Side-chain preferences of a minibinder against an Aha1-like domain from Chloroflexota

The target is an Activator of Hsp90 ATPase homologue 1/2-like C-terminal domain-containing protein from Chloroflexota, and the sequence used here may be one domain of it. Its site combines a helical surface bearing histidines and glutamates with neighbouring loops that offer hydrophobic side chains and exposed backbone.

The target sequence is: MEFEISDLFPVPPQVVYDTWLDSEGHAAITGSPATASADVGGEFTAHGVYINGKTLELIPGKLIRQSWRTQQFADSDPDSELKITLEAEGTGTRLTLKHTNLTGDGSHYKTGWVEHYFEPMKAHFQK

The starting design is a minibinder of 89 residues: QPLTKEERRAAHHEMVRIADLLHAERQEQARRGRRGPGPATRYAHRVLSRFSEAQIRAAFIFFGQPSVERILREAGATRQVRILRRLAQ

Computed backbone of the complex, before any changes:
Amino acid sequence: MEFEISDLFPVPPQVVYDTWLDSEGHAAITGSPATASADVGGEFTAHGVYINGKTLELIPGKLIRQSWRTQQFADSDPDSELKITLEAEGTGTRLTLKHTNLTGDGSHYKTGWVEHYFEPMKAHFQK
Amino acid sequence: QPLTKEERRAAHHEMVRIADLLHAERQEQARRGRRGPGPATRYAHRVLSRFSEAQIRAAFIFFGQPSVERILREAGATRQVRILRRLAQ
Repeated sequence: MEFEISDLFPVPPQVVYDTWLDSEGHAAITGSPATASADVGGEFTAHGVYINGKTLELIPGKLIRQSWRTQQFADSDPDSELKITLEAEGTGTRLTLKHTNLTGDGSHYKTGWVEHYFEPMKAHFQK
Repeated sequence: QPLTKEERRAAHHEMVRIADLLHAERQEQARRGRRGPGPATRYAHRVLSRFSEAQIRAAFIFFGQPSVERILREAGATRQVRILRRLAQ
């Protein structure tokens, strides 16, 4: 299964990029504990231990590609993949999130991205 | 009565906290070769046994049925397991 979602955020692309890849920044946008780094090969966690993965590719201010799994994944399940692209749009950022390689029905992850990422991110960046 | 957005987020954050505590406890028990419920499991039981149907639904939306059921079973929140299974039908 795969899906793509997109939204506008009222800060420059580099601000979104840096916040996503910073432990305190990522935690601030979601309201839940996170660990992150701005390094290819770096491991991350989000929403406590629920989400984890590894950073596969970075282009500063433009691209974040990460492997992604949750505690719901079976040990035999392959990691899914996030591809986040950031494009300047006006004075803000168009964030496009493509989630691929999901085993089975991952429709609740799409709902989770909106409710627990995009919505709080908009509130956070509008400050 | 349905939860407000704030109440759904609070239920979500409590579930995240409990999952973290249970994960850490499992790792410590495996490292020491201990078994049986520890402090994290007892906390999870106390909290999750009081979760309403609406709070279980909020957790189900984000974590999915397998994750929520595992956490509820580990906590011994048996009434909540039955609620979850009904919601997932």

All structures and changes in binding described here are computed from a model of the interface, and none is measured.

The starting binder makes most of its contacts through helix 1. Its Lys5 and Arg8 form salt bridges with target Glu119 and Glu115, respectively. Further along, His12 and Val16 meet target His47, His13 lies against target Gly31, and Asp20 and His23 engage the target loop around Val49. From helix 3, Phe62 and Phe63 rest on target Tyr50, while Pro66 in helix 4 contacts target Gln72.

In the first design, the helix 1 mutation Ala19→Leu is predicted to strengthen binding. The alanine only grazes target Val49, whereas the leucine reaches target Tyr50 and packs against it. The longer side chain probably fills an empty space beside the aromatic ring and buries more nonpolar surface. Leu19 is carried forward, and this design becomes the running best.

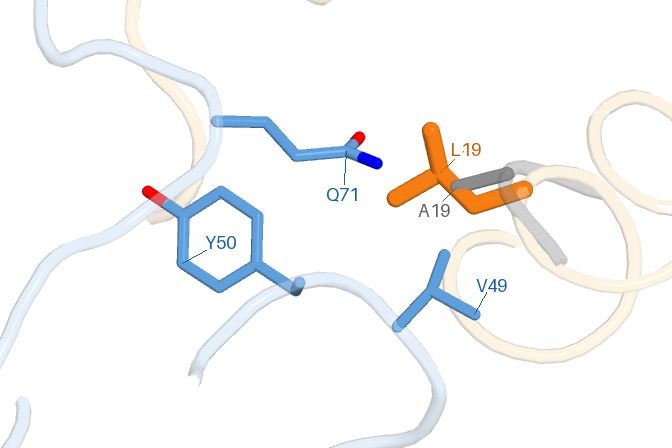
Ala19→Leu near target Val49, Tyr50 and Gln71, with the old side chain in gray, the new one in orange and target residues in blue. The close-ups each come from a single predicted structure, whose polar contacts are dashed; some don't hold up in repeat predictions, and the text doesn't count them.

At the adjacent binder position the mutation is Asp20→Tyr, and predicted binding worsens sharply. The aspartate sits against target Gly48 and hydrogen-bonds to the backbone of Val49. With tyrosine the model finds no reliable bound arrangement, so the new contacts are unknown, but a bulky ring is unlikely to replace a short carboxylate so close to the backbone. Asp20 stays.

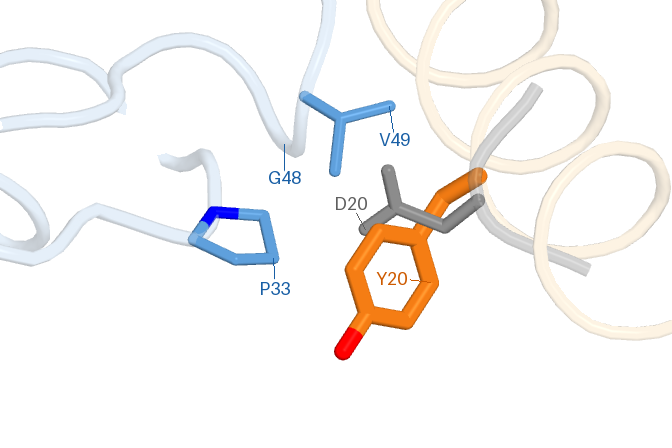
Asp20→Tyr beside target Pro33, Gly48 and Val49.

With His12→Ile in helix 1, the binder is expected to engage the target about as well as the running best. The histidine contacts target His47 and His116 and hydrogen-bonds to the former, while the isoleucine merely brushes His116. Binder His13 also loses a hydrogen bond to the backbone of target Gly31, and binder Phe62 loses contact with target Gly112. These interactions apparently bring little net benefit. The mutation is not adopted.

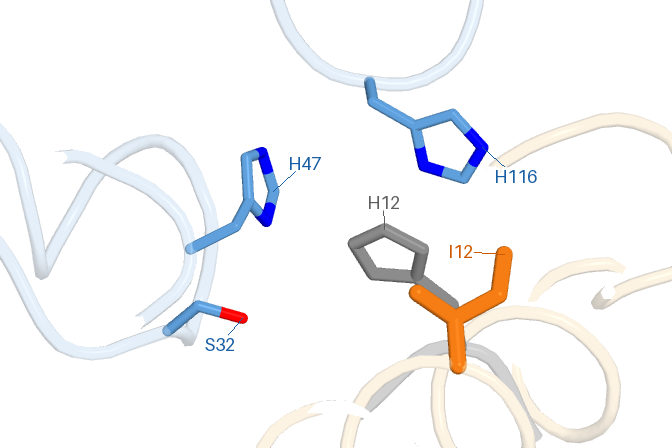
His12→Ile with target Ser32, His47 and His116.

The model suggests that Leu19→Arg in the binder severely hinders recognition of the target. Leucine packs against target Tyr50, but the arginine variant cannot be placed with confidence. A long, charged side chain is presumably costly to bury on this largely nonpolar patch, and Leu19 is retained.

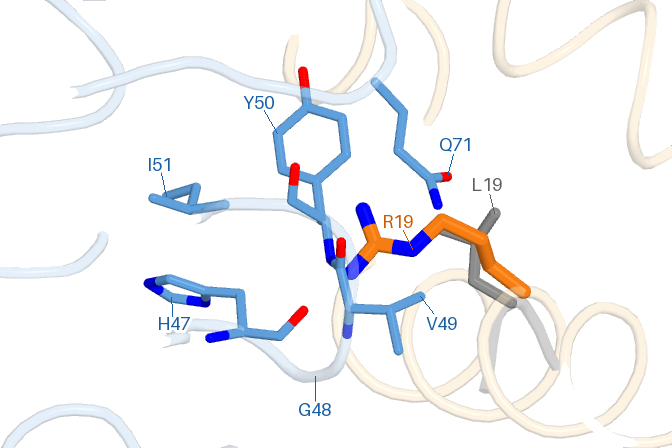
Leu19→Arg, with the variant laid onto the earlier design's pose, near target His47 to Ile51 and Gln71.

Lys5→Ala, near the start of helix 1, gives a binder predicted to be on par with the running best. The salt bridge to target Glu119 disappears, and alanine makes no lasting contact in its place. Ion pairs at the edge of an interface often contribute little because water competes for both charges, which may be the case here. The running best keeps Lys5.

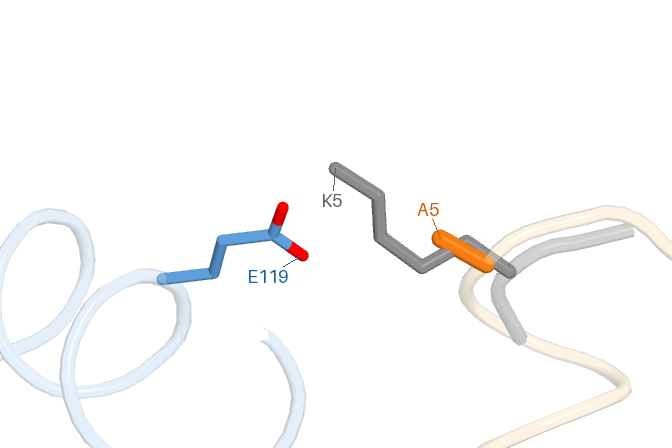
Lys5→Ala opposite target Glu119.

Midway along helix 1, Val16→Thr greatly weakens computed binding. Valine lies against target His47, whereas the threonine variant has no dependable docked structure. Because the two side chains are nearly the same shape, the likely cause is polarity: a hydroxyl replaces a methyl group where it may lose its water without finding a partner. Val16 stays.

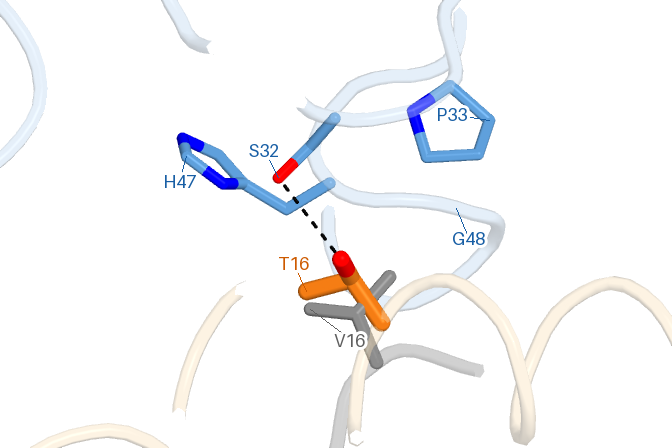
Val16→Thr among target Ser32, Pro33, His47 and Gly48.

The next design returns to binder position 12 with His12→Val, and predicted binding improves. Valine gives up the interactions with target His47 but stays packed against His116. The binder's His13 and Phe62 lose the same contacts as with isoleucine, while its Leu19 gains packing against target Val49 and Gln71. Valine, one carbon smaller than isoleucine, may let the helix settle more closely along the site. Val12 joins Leu19 in the running best.

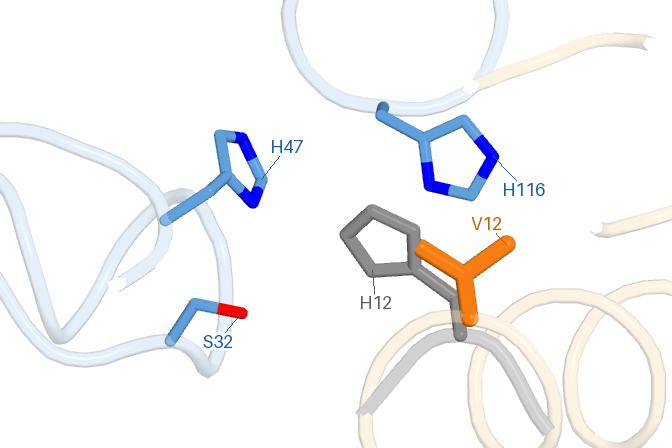
His12→Val with target Ser32, His47 and His116.

With Gly64→Gln in the loop between helices 3 and 4, the modelled binder engages the target far less well than the running best. The glycine lies just within reach of target Gln72 and His108, and no convincing complex emerges with glutamine. There may be no room for a side chain, or the turn may need backbone angles that favor glycine. Gly64 is kept.

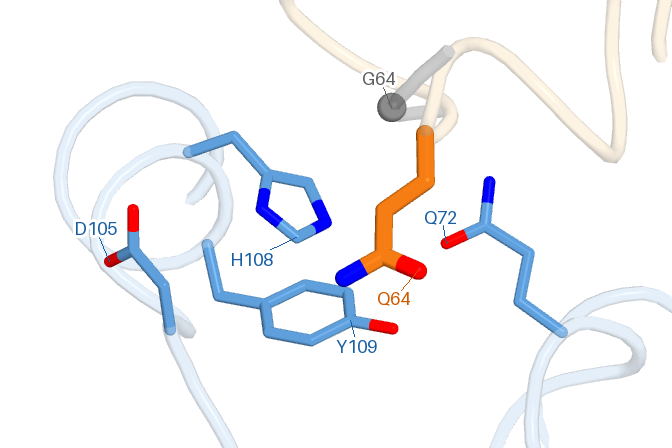
Gly64→Gln near target Gln72, Asp105, His108 and Tyr109.

The model suggests that Ile61→His in helix 3 has little effect on recognition. In the running best the isoleucine packs against target Thr111, and the histidine trades this for a glancing contact with target His108. Hydrophobic packing at this position therefore seems dispensable. The mutation is not carried forward.

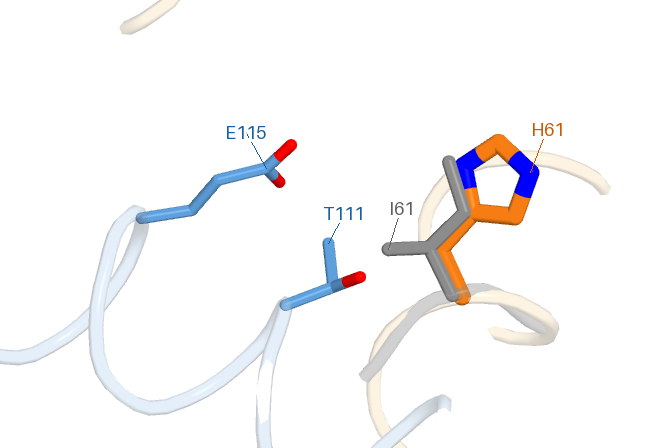
Ile61→His beside target Thr111 and Glu115.

Phe60→Gln, also in helix 3, is expected to bind about as well as the running best. The phenylalanine only skims target His108, and the glutamine has no consistent partner. Elsewhere, binder Arg70 gains a hydrogen bond to the backbone of target Gln71, while Leu19 loses its packing against target Val49 and Gln71. These shifts may offset each other, and Phe60 remains.

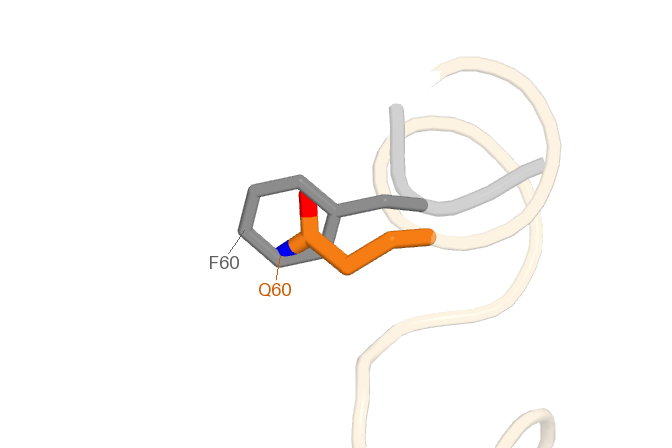
Phe60→Gln, with no target residue close enough to be drawn.

Back in helix 1, Leu19→Gly is predicted to weaken binding substantially. The leucine now contacts target Val49, Tyr50 and Gln71, whereas glycine keeps only a faint touch on Val49. A new backbone hydrogen bond between binder Phe62 and target Tyr50 does not make up the loss. Together with the alanine and arginine variants, this points to a need for nonpolar bulk, although glycine may also destabilize the helix. Leu19 stays.

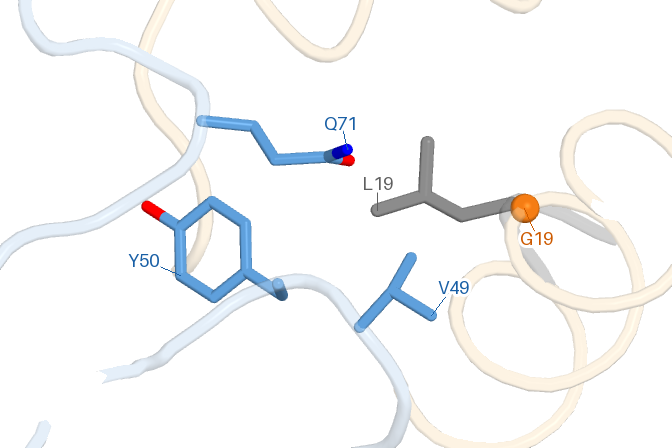
Leu19→Gly near target Val49, Tyr50 and Gln71.

In helix 4 the mutation is Ser67→Leu, and modelled binding improves. Serine scarcely reaches target Tyr50 and Gln72, but leucine packs against Tyr50 and Gln71 and makes a backbone hydrogen bond with Gln72. Binder Phe62 also takes over from Phe63 in forming a backbone hydrogen bond with Tyr50, and regains contact with target Gly112. The gain plausibly comes from enclosing the tyrosine in a larger hydrophobic cluster. Leu67 is added to the running best.

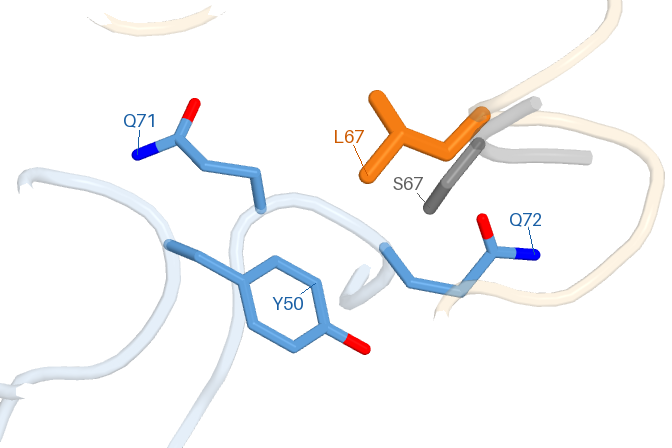
Ser67→Leu beside target Tyr50, Gln71 and Gln72.

With Ile61→Asp in helix 3, the binder is predicted to engage the target better than the running best. The packing against target Thr111 gives way to a marginal contact with target His108, and binder Phe62 again loses target Gly112. The contacts do not explain this improvement. Asp61 is carried forward with Val12, Leu19 and Leu67.

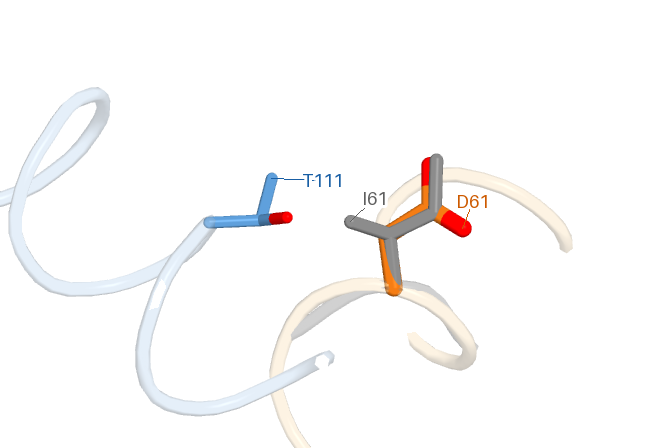
Ile61→Asp next to target Thr111.

According to the model, His13→Thr in helix 1 leaves recognition essentially unchanged. In the running best the histidine hydrogen-bonds to the backbone of target Thr30 and rests on Gly31, while threonine only lightly touches these two and Ser32. This part of the interface appears to contribute little, and His13 is retained.

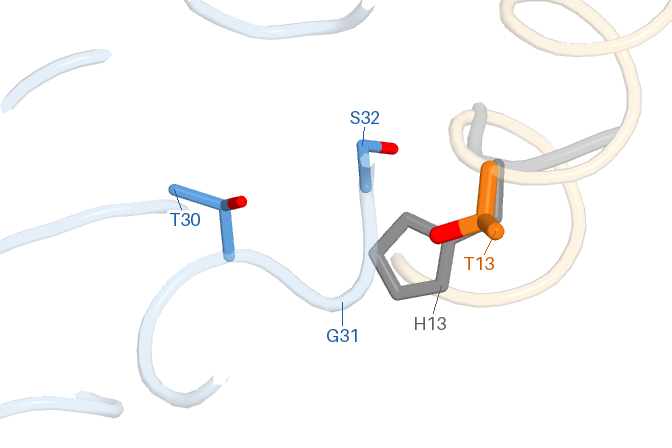
His13→Thr alongside target Thr30, Gly31 and Ser32.

His23→Phe, further along helix 1, gives predicted binding level with that of the running best. Both rings lie against target Val49, which suggests that a flat surface suffices and that the histidine's polar atoms are not needed. The running best keeps His23.

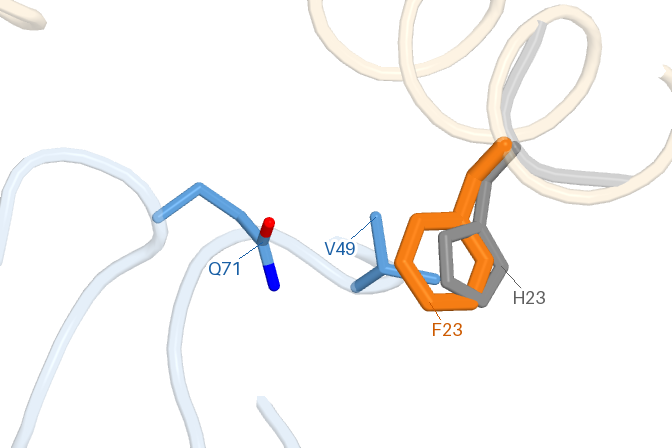
His23→Phe near target Val49 and Gln71.

The helix 4 mutation Leu67→Arg markedly weakens predicted binding. Arginine keeps the backbone hydrogen bond with target Gln72, packs against Gln71 and Gln72, and adds a hydrogen bond to the Gln71 backbone, but it loses the leucine's contact with target Tyr50. As serine also makes little contact with that ring and fares worse than leucine, covering the tyrosine seems to matter more than adding polar interactions. Leu67 stays.

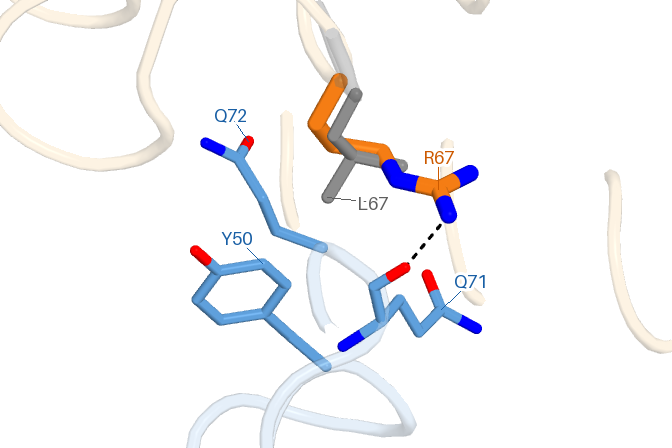
Leu67→Arg beside target Tyr50, Gln71 and Gln72.

The best design overall carries His12→Val + Ala19→Leu + Ile61→Asp + Ser67→Leu. It is predicted to bind far better than the starting design, and its interface is modelled with confidence.

Its sequence is: QPLTKEERRAAVHEMVRILDLLHAERQEQARRGRRGPGPATRYAHRVLSRFSEAQIRAAFDFFGQPLVERILREAGATRQVRILRRLAQ

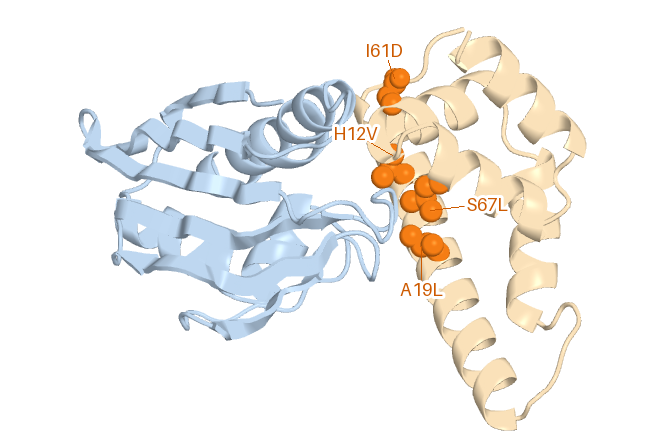
The whole final complex, with the target in pale blue, the binder in pale orange and the side chains that differ from the start as orange spheres.

Taken together, the predictions favor a binder that surrounds target Tyr50 and its neighbours with hydrophobic side chains. Leucines at binder positions 19 and 67 do this alongside Phe62 and Phe63, which contact the tyrosine but are not varied here. The model also prefers a nonpolar valine at position 16 against target His47, a short hydrogen-bond acceptor, aspartate, at 20 against the backbone of target Val49, and glycine in the loop at 64. Among the residues tried, compact valine at 12 and aspartate at 61 give the best predicted binding, while binder positions 5, 13, 23 and 60 each tolerate the substitution made. The changes to avoid, on these predictions, are arginine or a very small side chain at 19 or 67, a hydroxyl at 16, a bulky ring at 20 and a large side chain at 64.